# Mutating a nanobody against a Flavobacteriaceae SAP domain-containing protein

The starting design is a nanobody (VHH) that rests all three CDR loops and part of its framework against the target, a SAP domain-containing protein from Flavobacteriaceae. All structures and binding effects described here are computed predictions rather than measurements.

Target sequence: MNKVYKYQTDFDQIKNICNCPQSEYFEYSEKESFRFVFSDNAHPNNFLPPAKINPKRFLSKSELERCEALGLSMYGKKSGAIDKFNDLIATFKNFKKVIGTHIAIGIIEKEDGHITDEDEITHFDMYEFKDIDLSKKFNIIEEL

Starting nanobody: EVQLVESGGGLVQAGGSLRLSCVASGIKRPSHWQAWYRQPPGNERDWVATIYGWIEFYADSVKGRFTVSRDNAKNTLYLQMNSLEPEDTATYYCWDFSRLIWGQGTLVTVSS

Here is the predicted structure of the unmutated complex.
Amino acid sequence: MNKVYKYQTDFDQIKNICNCPQSEYFEYSEKESFRFVFSDNAHPNNFLPPAKINPKRFLSKSELERCEALGLSMYGKKSGAIDKFNDLIATFKNFKKVIGTHIAIGIIEKEDGHITDEDEITHFDMYEFKDIDLSKKFNIIEEL
Amino acid sequence: EVQLVESGGGLVQAGGSLRLSCVASGIKRPSHWQAWYRQPPGNERDWVATIYGWIEFYADSVKGRFTVSRDNAKNTLYLQMNSLEPEDTATYYCWDFSRLIWGQGTLVTVSS
Repeated sequence: MNKVYKYQTDFDQIKNICNCPQSEYFEYSEKESFRFVFSDNAHPNNFLPPAKINPKRFLSKSELERCEALGLSMYGKKSGAIDKFNDLIATFKNFKKVIGTHIAIGIIEKEDGHITDEDEITHFDMYEFKDIDLSKKFNIIEEL
Repeated sequence: EVQLVESGGGLVQAGGSLRLSCVASGIKRPSHWQAWYRQPPGNERDWVATIYGWIEFYADSVKGRFTVSRDNAKNTLYLQMNSLEPEDTATYYCWDFSRLIWGQGTLVTVSS
């Protein structure tokens, strides 16, 4: 079944790499996921990837980097997200203005998009399919 | 196995510039979170600059003089150091927060 990504137009402009967004995605049925968000659930940046928040930043980047910046950053465990955030804010409290002020939890399903493997601190990227609204699937659970 | 190798250090006069590189090998995909730290002689390791996702952060002591960047196609993290001062003398380390590993370090000496 050929799925259409939410940002398929952006992916279509990335012509010279074969792994965009990924040729191998992590198979899953449902995945409990955590994401840094701002306090207003309707905040426009809560579920936008970096390349959509700041498109001009990526105009001079390589195709690989533009591809990566169309993913949403998420964590597989709340502790991974909290520990990562705490390391950042221990140095600069204003990180909250850029990254987020809260943690939200959601359960993503295979019909919502493709995901990468987790790294050592449970970070992964998600590439949404067309017509998915993740803001309806995530709920704020904690202020940072 | 994943390895980080820094390069570009050396001796430079005050006011000069250097560009450090940190090349990652053995990785399957680019790291989300990377940083530069430095350890002055006889002192603790201090944070210098961070890239988290696509956002750069700097220690106050280097703001305006240093620029962190990366090229994920080359698996390379950079630190452009301008207007160097003797207080910038240190061994500079790259740190990969996504993989929890350090590089070996590269020495920068700034003479007056």

Numbering is sequential along each chain, with no antibody scheme. In CDR2, Y52 hydrogen-bonds to target Y75, W54 nestles among several target side chains, and I55 and F57 cover target V98 and F95. In CDR1, R29 pairs with target D125, while H32 and W33 lie against target H123 and L88. Framework W47 meets target T91 and F92, and CDR3's S98 touches an acidic target loop.

Each mutant is made from and compared with the incumbent, the best design so far.

## R29D and Y52F

What happens when binder position 29 reverses its charge and Y52 loses its hydroxyl?

Result: Predicted affinity decreases sharply, and neither mutation is kept. R29 bonds to the backbone of target D117 as well as pairing with D125, so aspartate would face like charges. Phenylalanine cannot hydrogen-bond to target Y75. The mutant has no reliable pose, and either change could be responsible.

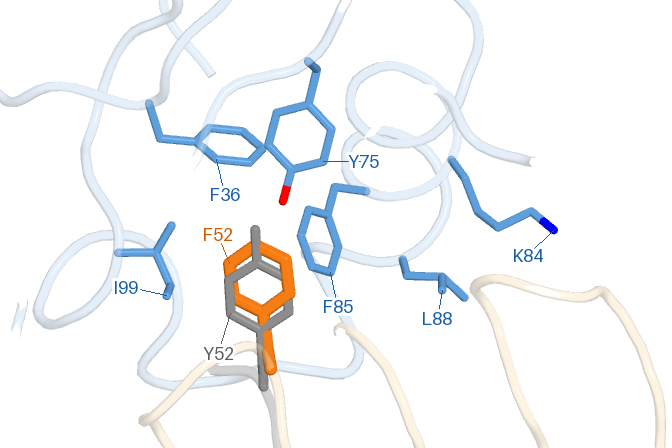
Y52F is shown with the old side chain gray, the new one orange, and target residues including Y75, L88 and I99 blue. Here and below, any dashes link polar atoms that lie close in one sampled model; a bond that most other predictions lack is treated as absent in the text.

## W33E

Can glutamate replace the tryptophan in CDR1?

Result: There is a large decrease in predicted affinity, so the incumbent stays. W33 lies against target K84, D87 and L88, and the mutant cannot be placed with confidence. In this design, the broad ring may provide packing that a small charged group cannot.

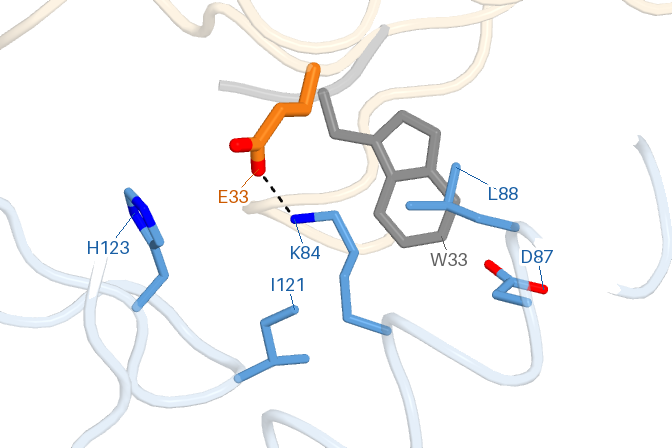
W33E appears beside target K84, D87 and L88.

## Y52Q and L100Y

How does glutamine in CDR2 fare alongside tyrosine in CDR3?

Result: Predicted affinity decreases steeply, and both are dropped. Glutamine can form hydrogen bonds but lacks the ring that Y52 sets against target L88 and I99. Binder L100 only grazes target I121. No dependable pose emerges to show what either replacement does.

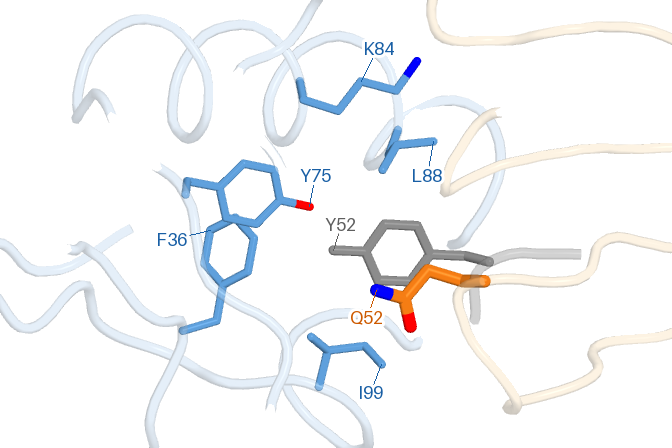
Y52Q is drawn with target Y75, L88 and I99.

## W54D and F57Y

What if two CDR2 aromatics become aspartate and tyrosine?

Result: The pair greatly decreases predicted affinity and is discarded. W54 contacts target P50, F58, E65, E68 and A69, while binder F57 rests on target F95. Aspartate would shrink the contact surface and bring negative charge near two glutamates, but the pose is uncertain and the two effects cannot be separated.

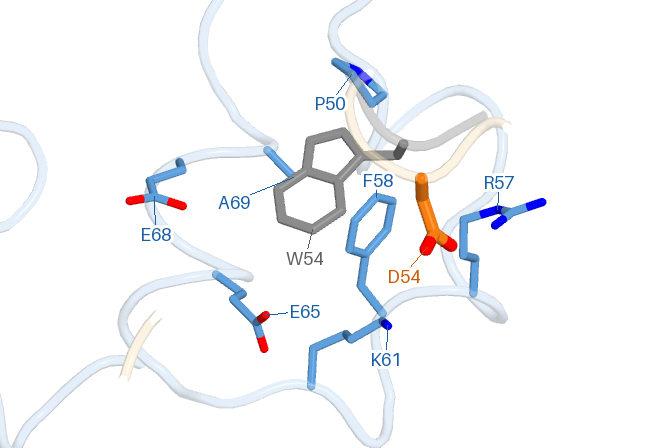
W54D, laid onto the earlier design's pose, is shown near target F58, E65 and E68.

## F57Y

What does adding a hydroxyl to binder F57 do by itself?

Result: Predicted affinity decreases sharply, and phenylalanine stays. The original ring touches target F95, whereas the mutant finds no convincing placement. A hydroxyl may be hard to accommodate on this largely nonpolar patch.

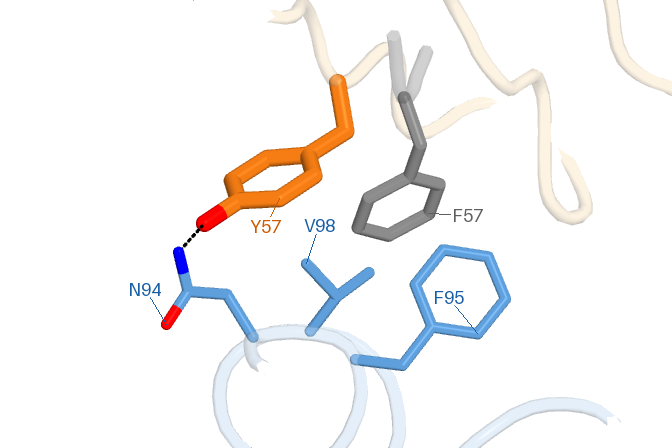
F57Y sits beside target N94, F95 and V98.

## H32E

How does an acid do in place of the CDR1 histidine?

Result: The mutant shows a large decrease in predicted affinity and is set aside. E32 keeps the histidine's packing against target H123 and adds a hydrogen bond to target S73. Elsewhere, however, binder S98 loses its backbone hydrogen bond with target E120. That loss, or the cost of partly burying a charge, may outweigh the new bond.

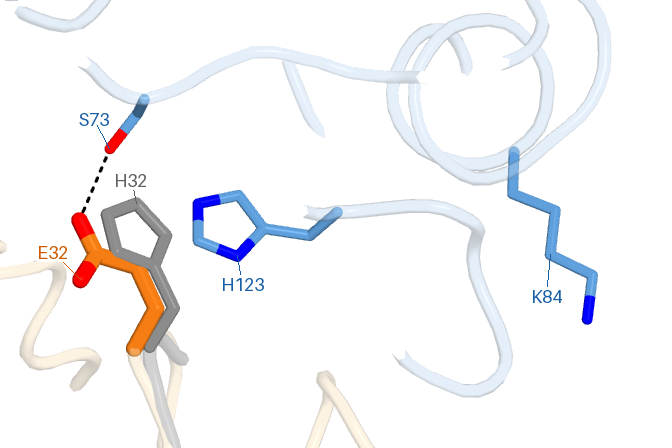
H32E is shown with target S73, K84 and H123.

## Y52R and F57I

Can arginine and isoleucine stand in for two CDR2 rings?

Result: Predicted affinity decreases greatly, leaving the incumbent in place. The mutations remove the aromatic groups facing target Y75, L88, I99 and F95, and no trustworthy pose remains. A flexible cation and a branched aliphatic chain may fit these surfaces poorly, though neither is tested alone.

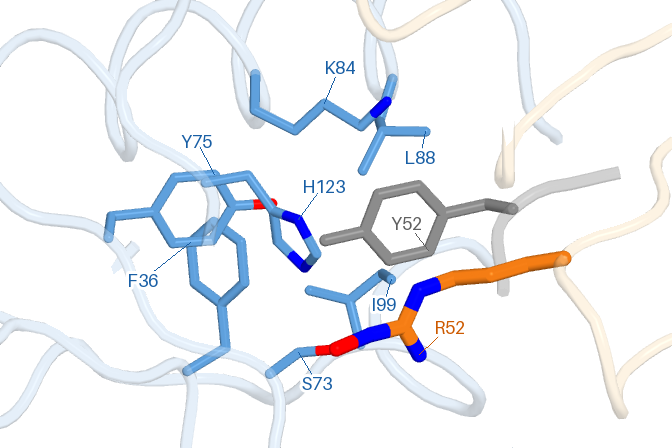
Y52R appears among target F36, Y75, L88 and I99.

## Y52H

What about histidine at binder position 52, with nothing else changed?

Result: A steep decrease in predicted affinity rules it out. Histidine is aromatic and can hydrogen-bond, but it is shorter and more polar than tyrosine. It plausibly cannot reach target Y75 while covering L88 and I99, although its placement is too uncertain to confirm this.

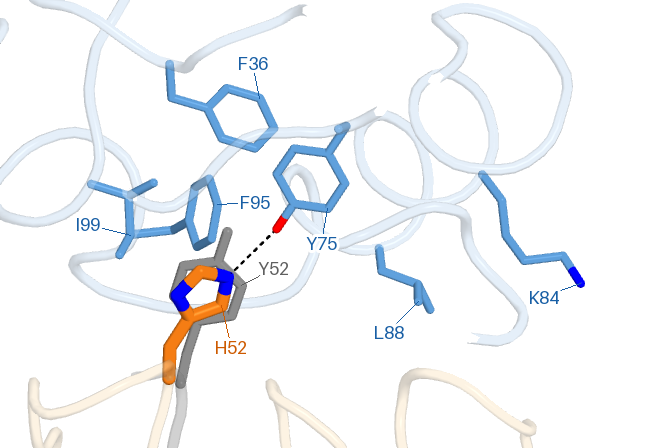
Y52H is drawn near target Y75, L88, F95 and I99.

## W33E and W54G

What follows when the CDR1 and CDR2 tryptophans become glutamate and glycine?

Result: Predicted affinity decreases sharply, and the pair is rejected. The binder gives up one ring at target L88 and another at target P50 and F58, and it has no clear pose. W33E alone already costs this design heavily, so glycine's share is unknown.

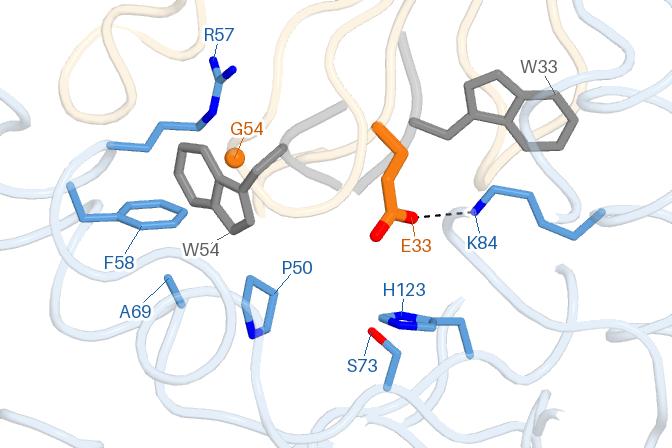
W54G and W33E are shown with target P50, F58, A69 and K84.

## Y52F and S98Q

How does phenylalanine at binder position 52 combine with glutamine in CDR3?

Result: Together they greatly decrease predicted affinity, and neither carries forward. The hydroxyl that bonds to target Y75 disappears, and a longer side chain replaces the serine beside target D119 and E120. Either could explain why the mutant lacks a reliable pose.

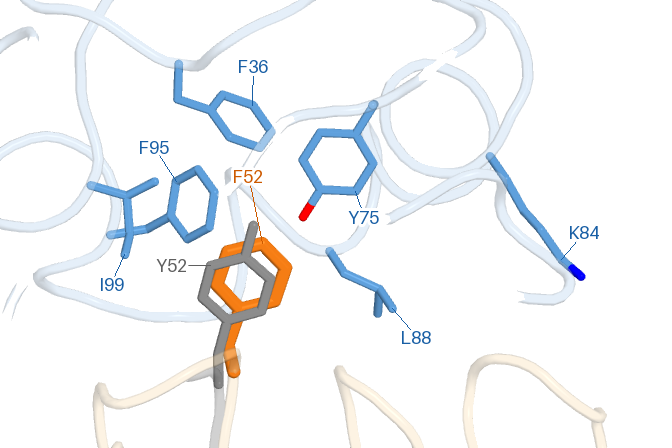
Y52F appears with target F36, Y75, F95 and I99.

## W54S

Can serine alone take the place of binder W54?

Result: Predicted affinity decreases steeply, so tryptophan remains. Serine could in principle keep the backbone hydrogen bond to target R57, but it is too small to span target P50, F58, E65, E68 and A69. The mutant cannot be placed confidently, suggesting that the large ring acts as an anchor.

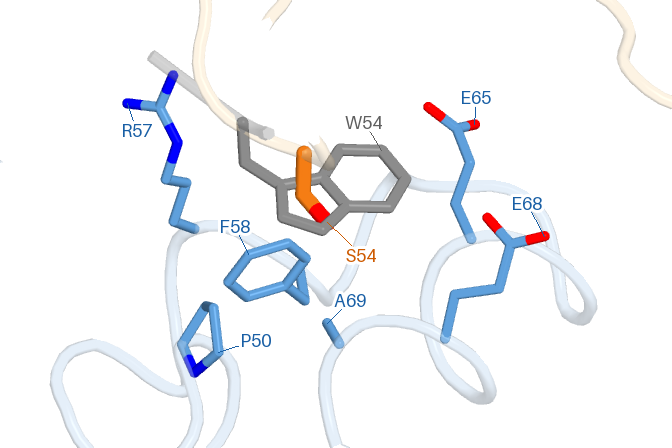
W54S is drawn among target P50, R57, F58, E65, E68 and A69.

## I55E

What happens when a CDR2 isoleucine becomes glutamate?

Result: Predicted affinity increases, and this mutant becomes the incumbent. I55 touches target V98. E55 keeps that contact, extends it to target I99 and forms a salt bridge with target R57. Glutamate seems to suit this boundary because its methylene groups can cover nonpolar residues while its tip reaches a positive charge. Binder R29 also gains a salt bridge with target D117.

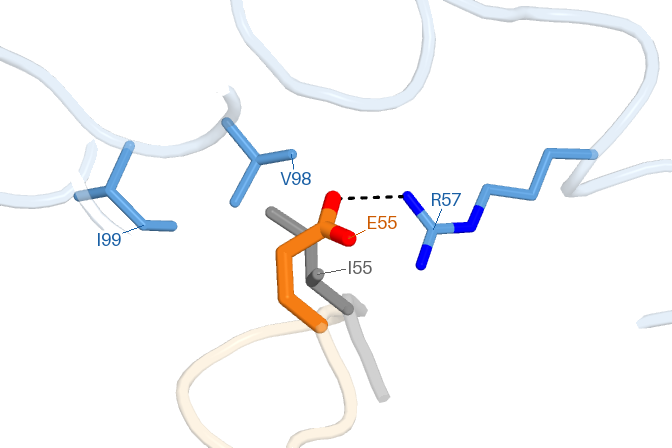
I55E is shown beside target R57, V98 and I99.

## H32G and E55D

What if binder H32 loses its side chain and the new glutamate is shortened?

Result: Predicted affinity decreases sharply, so the I55E design stands. In that incumbent, H32 both touches and hydrogen-bonds to target H123. Glycine removes the ring and may loosen CDR1, while aspartate may not reach both R57 and V98 on the target. With two changes and an uncertain pose, the cause stays open.

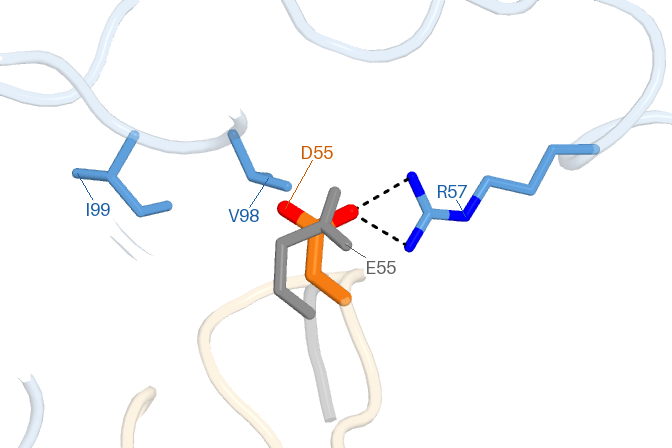
E55D appears with target R57, V98 and I99.

## R29V

How does valine fare in place of the CDR1 arginine?

Result: The mutation decreases predicted affinity and is not kept. The incumbent's R29 lies against target T116 and engages target D117 through a salt bridge and a hydrogen bond to its backbone. V29 makes no lasting contact, suggesting that this acidic loop favors a long cation. Binder N72 also loses its contacts with target E65, although binder D71 no longer sits close to that like charge.

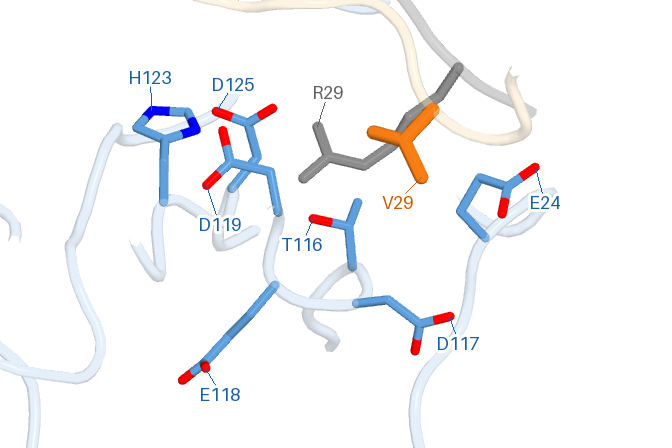
R29V is drawn near target T116, D117 and D125.

## Y52R and L100T

What do arginine in CDR2 and threonine in CDR3 do together?

Result: A large decrease in predicted affinity leaves the incumbent unchanged. Here Y52 bonds to target Y75 and rests on F95 and I99, a setting probably ill suited to a charge. Binder L100 only brushes target I121, making Y52R the likelier cause, but it is not isolated and no firm pose emerges.

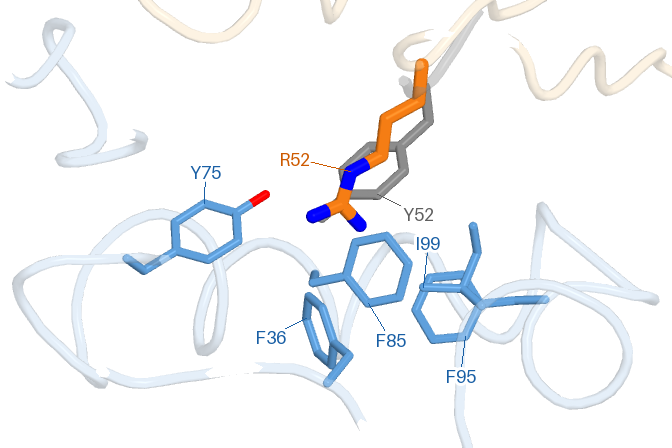
Y52R, laid onto the earlier design's pose, is shown with target Y75, F95 and I99.

## W33E and F97W

What happens when glutamate replaces the CDR1 tryptophan while CDR3 gains a tryptophan?

Result: Predicted affinity increases, and both mutations join I55E in a new incumbent. Beforehand, W33 contacts target F85, L88, F92 and I121, and F97 touches target L88. Afterward, E33 and W97 both lie against target K84, with E33 forming a salt bridge to it. Binder Y52 also gains contact with target F36.

Lysine offers a charged tip and a nonpolar stem, which an acid and a ring may serve together. W33E alone is strongly disfavored in the starting design, so its acceptance here may depend on F97W, I55E or both.

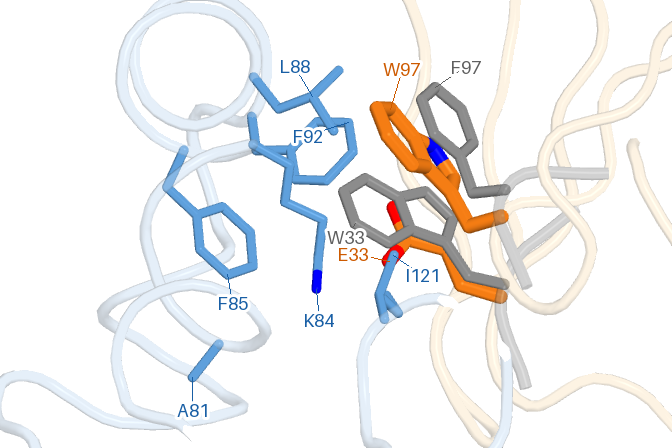
W33E and F97W appear with target K84, F85, L88 and F92.

## S98D and L100E

How do two acids fare in CDR3?

Result: Predicted affinity decreases greatly, and neither is retained. The incumbent's S98 hydrogen-bonds to target D119 and the backbone of E120, while L100 now rests on target E120 and I121. D98 gains a salt bridge with target K84 and touches I121, but loses those hydrogen bonds and sits near the negative D119. E100 holds no steady contact. Other contacts shift both ways, yet repulsion and a lost grip on the acidic loop probably dominate.

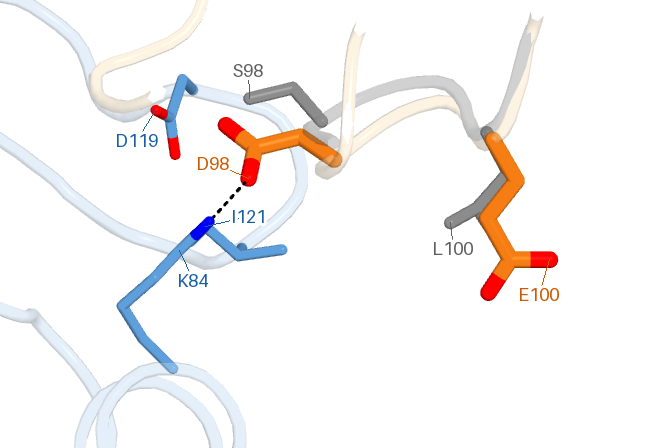
S98D and L100E are shown near target K84, D119 and I121, with the old binder laid onto the new pose.

## The design with W33E, I55E and F97W

The best design overall carries these three mutations, which together give a large increase in predicted affinity over the start and a confidently modelled interface.

Final nanobody: EVQLVESGGGLVQAGGSLRLSCVASGIKRPSHEQAWYRQPPGNERDWVATIYGWEEFYADSVKGRFTVSRDNAKNTLYLQMNSLEPEDTATYYCWDWSRLIWGQGTLVTVSS

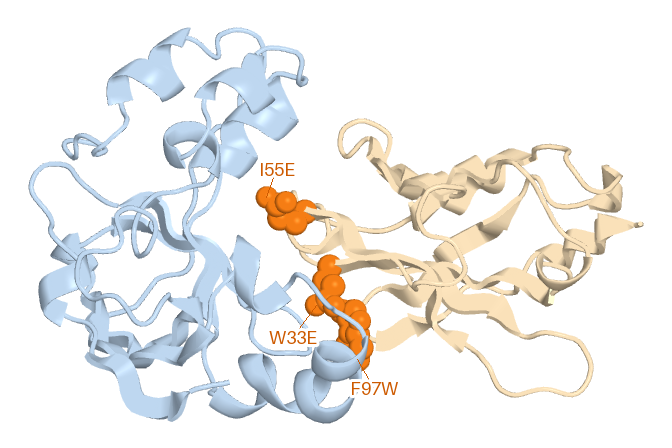
The whole complex shows the target in pale blue, the binder in pale orange, and the W33E, I55E and F97W side chains as orange spheres.

## What does this target want from a binder?

The predictions favor an aromatic core in CDR2: tyrosine at 52 to bond with target Y75, tryptophan at 54 to cover the surface around target F58, and phenylalanine at 57 against target F95. A single substitution at any of these sharply decreases predicted affinity.

Around that core, they favor matched charges, with binder E55 at target R57, binder R29 near target D117 and D125, and binder E33 accompanied by W97 at target K84. They also favor keeping binder H32 against target H123, and the uncharged S98 and L100 along target D119 to I121.

The changes to avoid, by these predictions, are shrinking the CDR2 rings or making them more polar, introducing W33E alone, and placing acids at binder position 32 or against the target's acidic loop. A new hydrogen bond or salt bridge may not pay if established contacts are lost with it.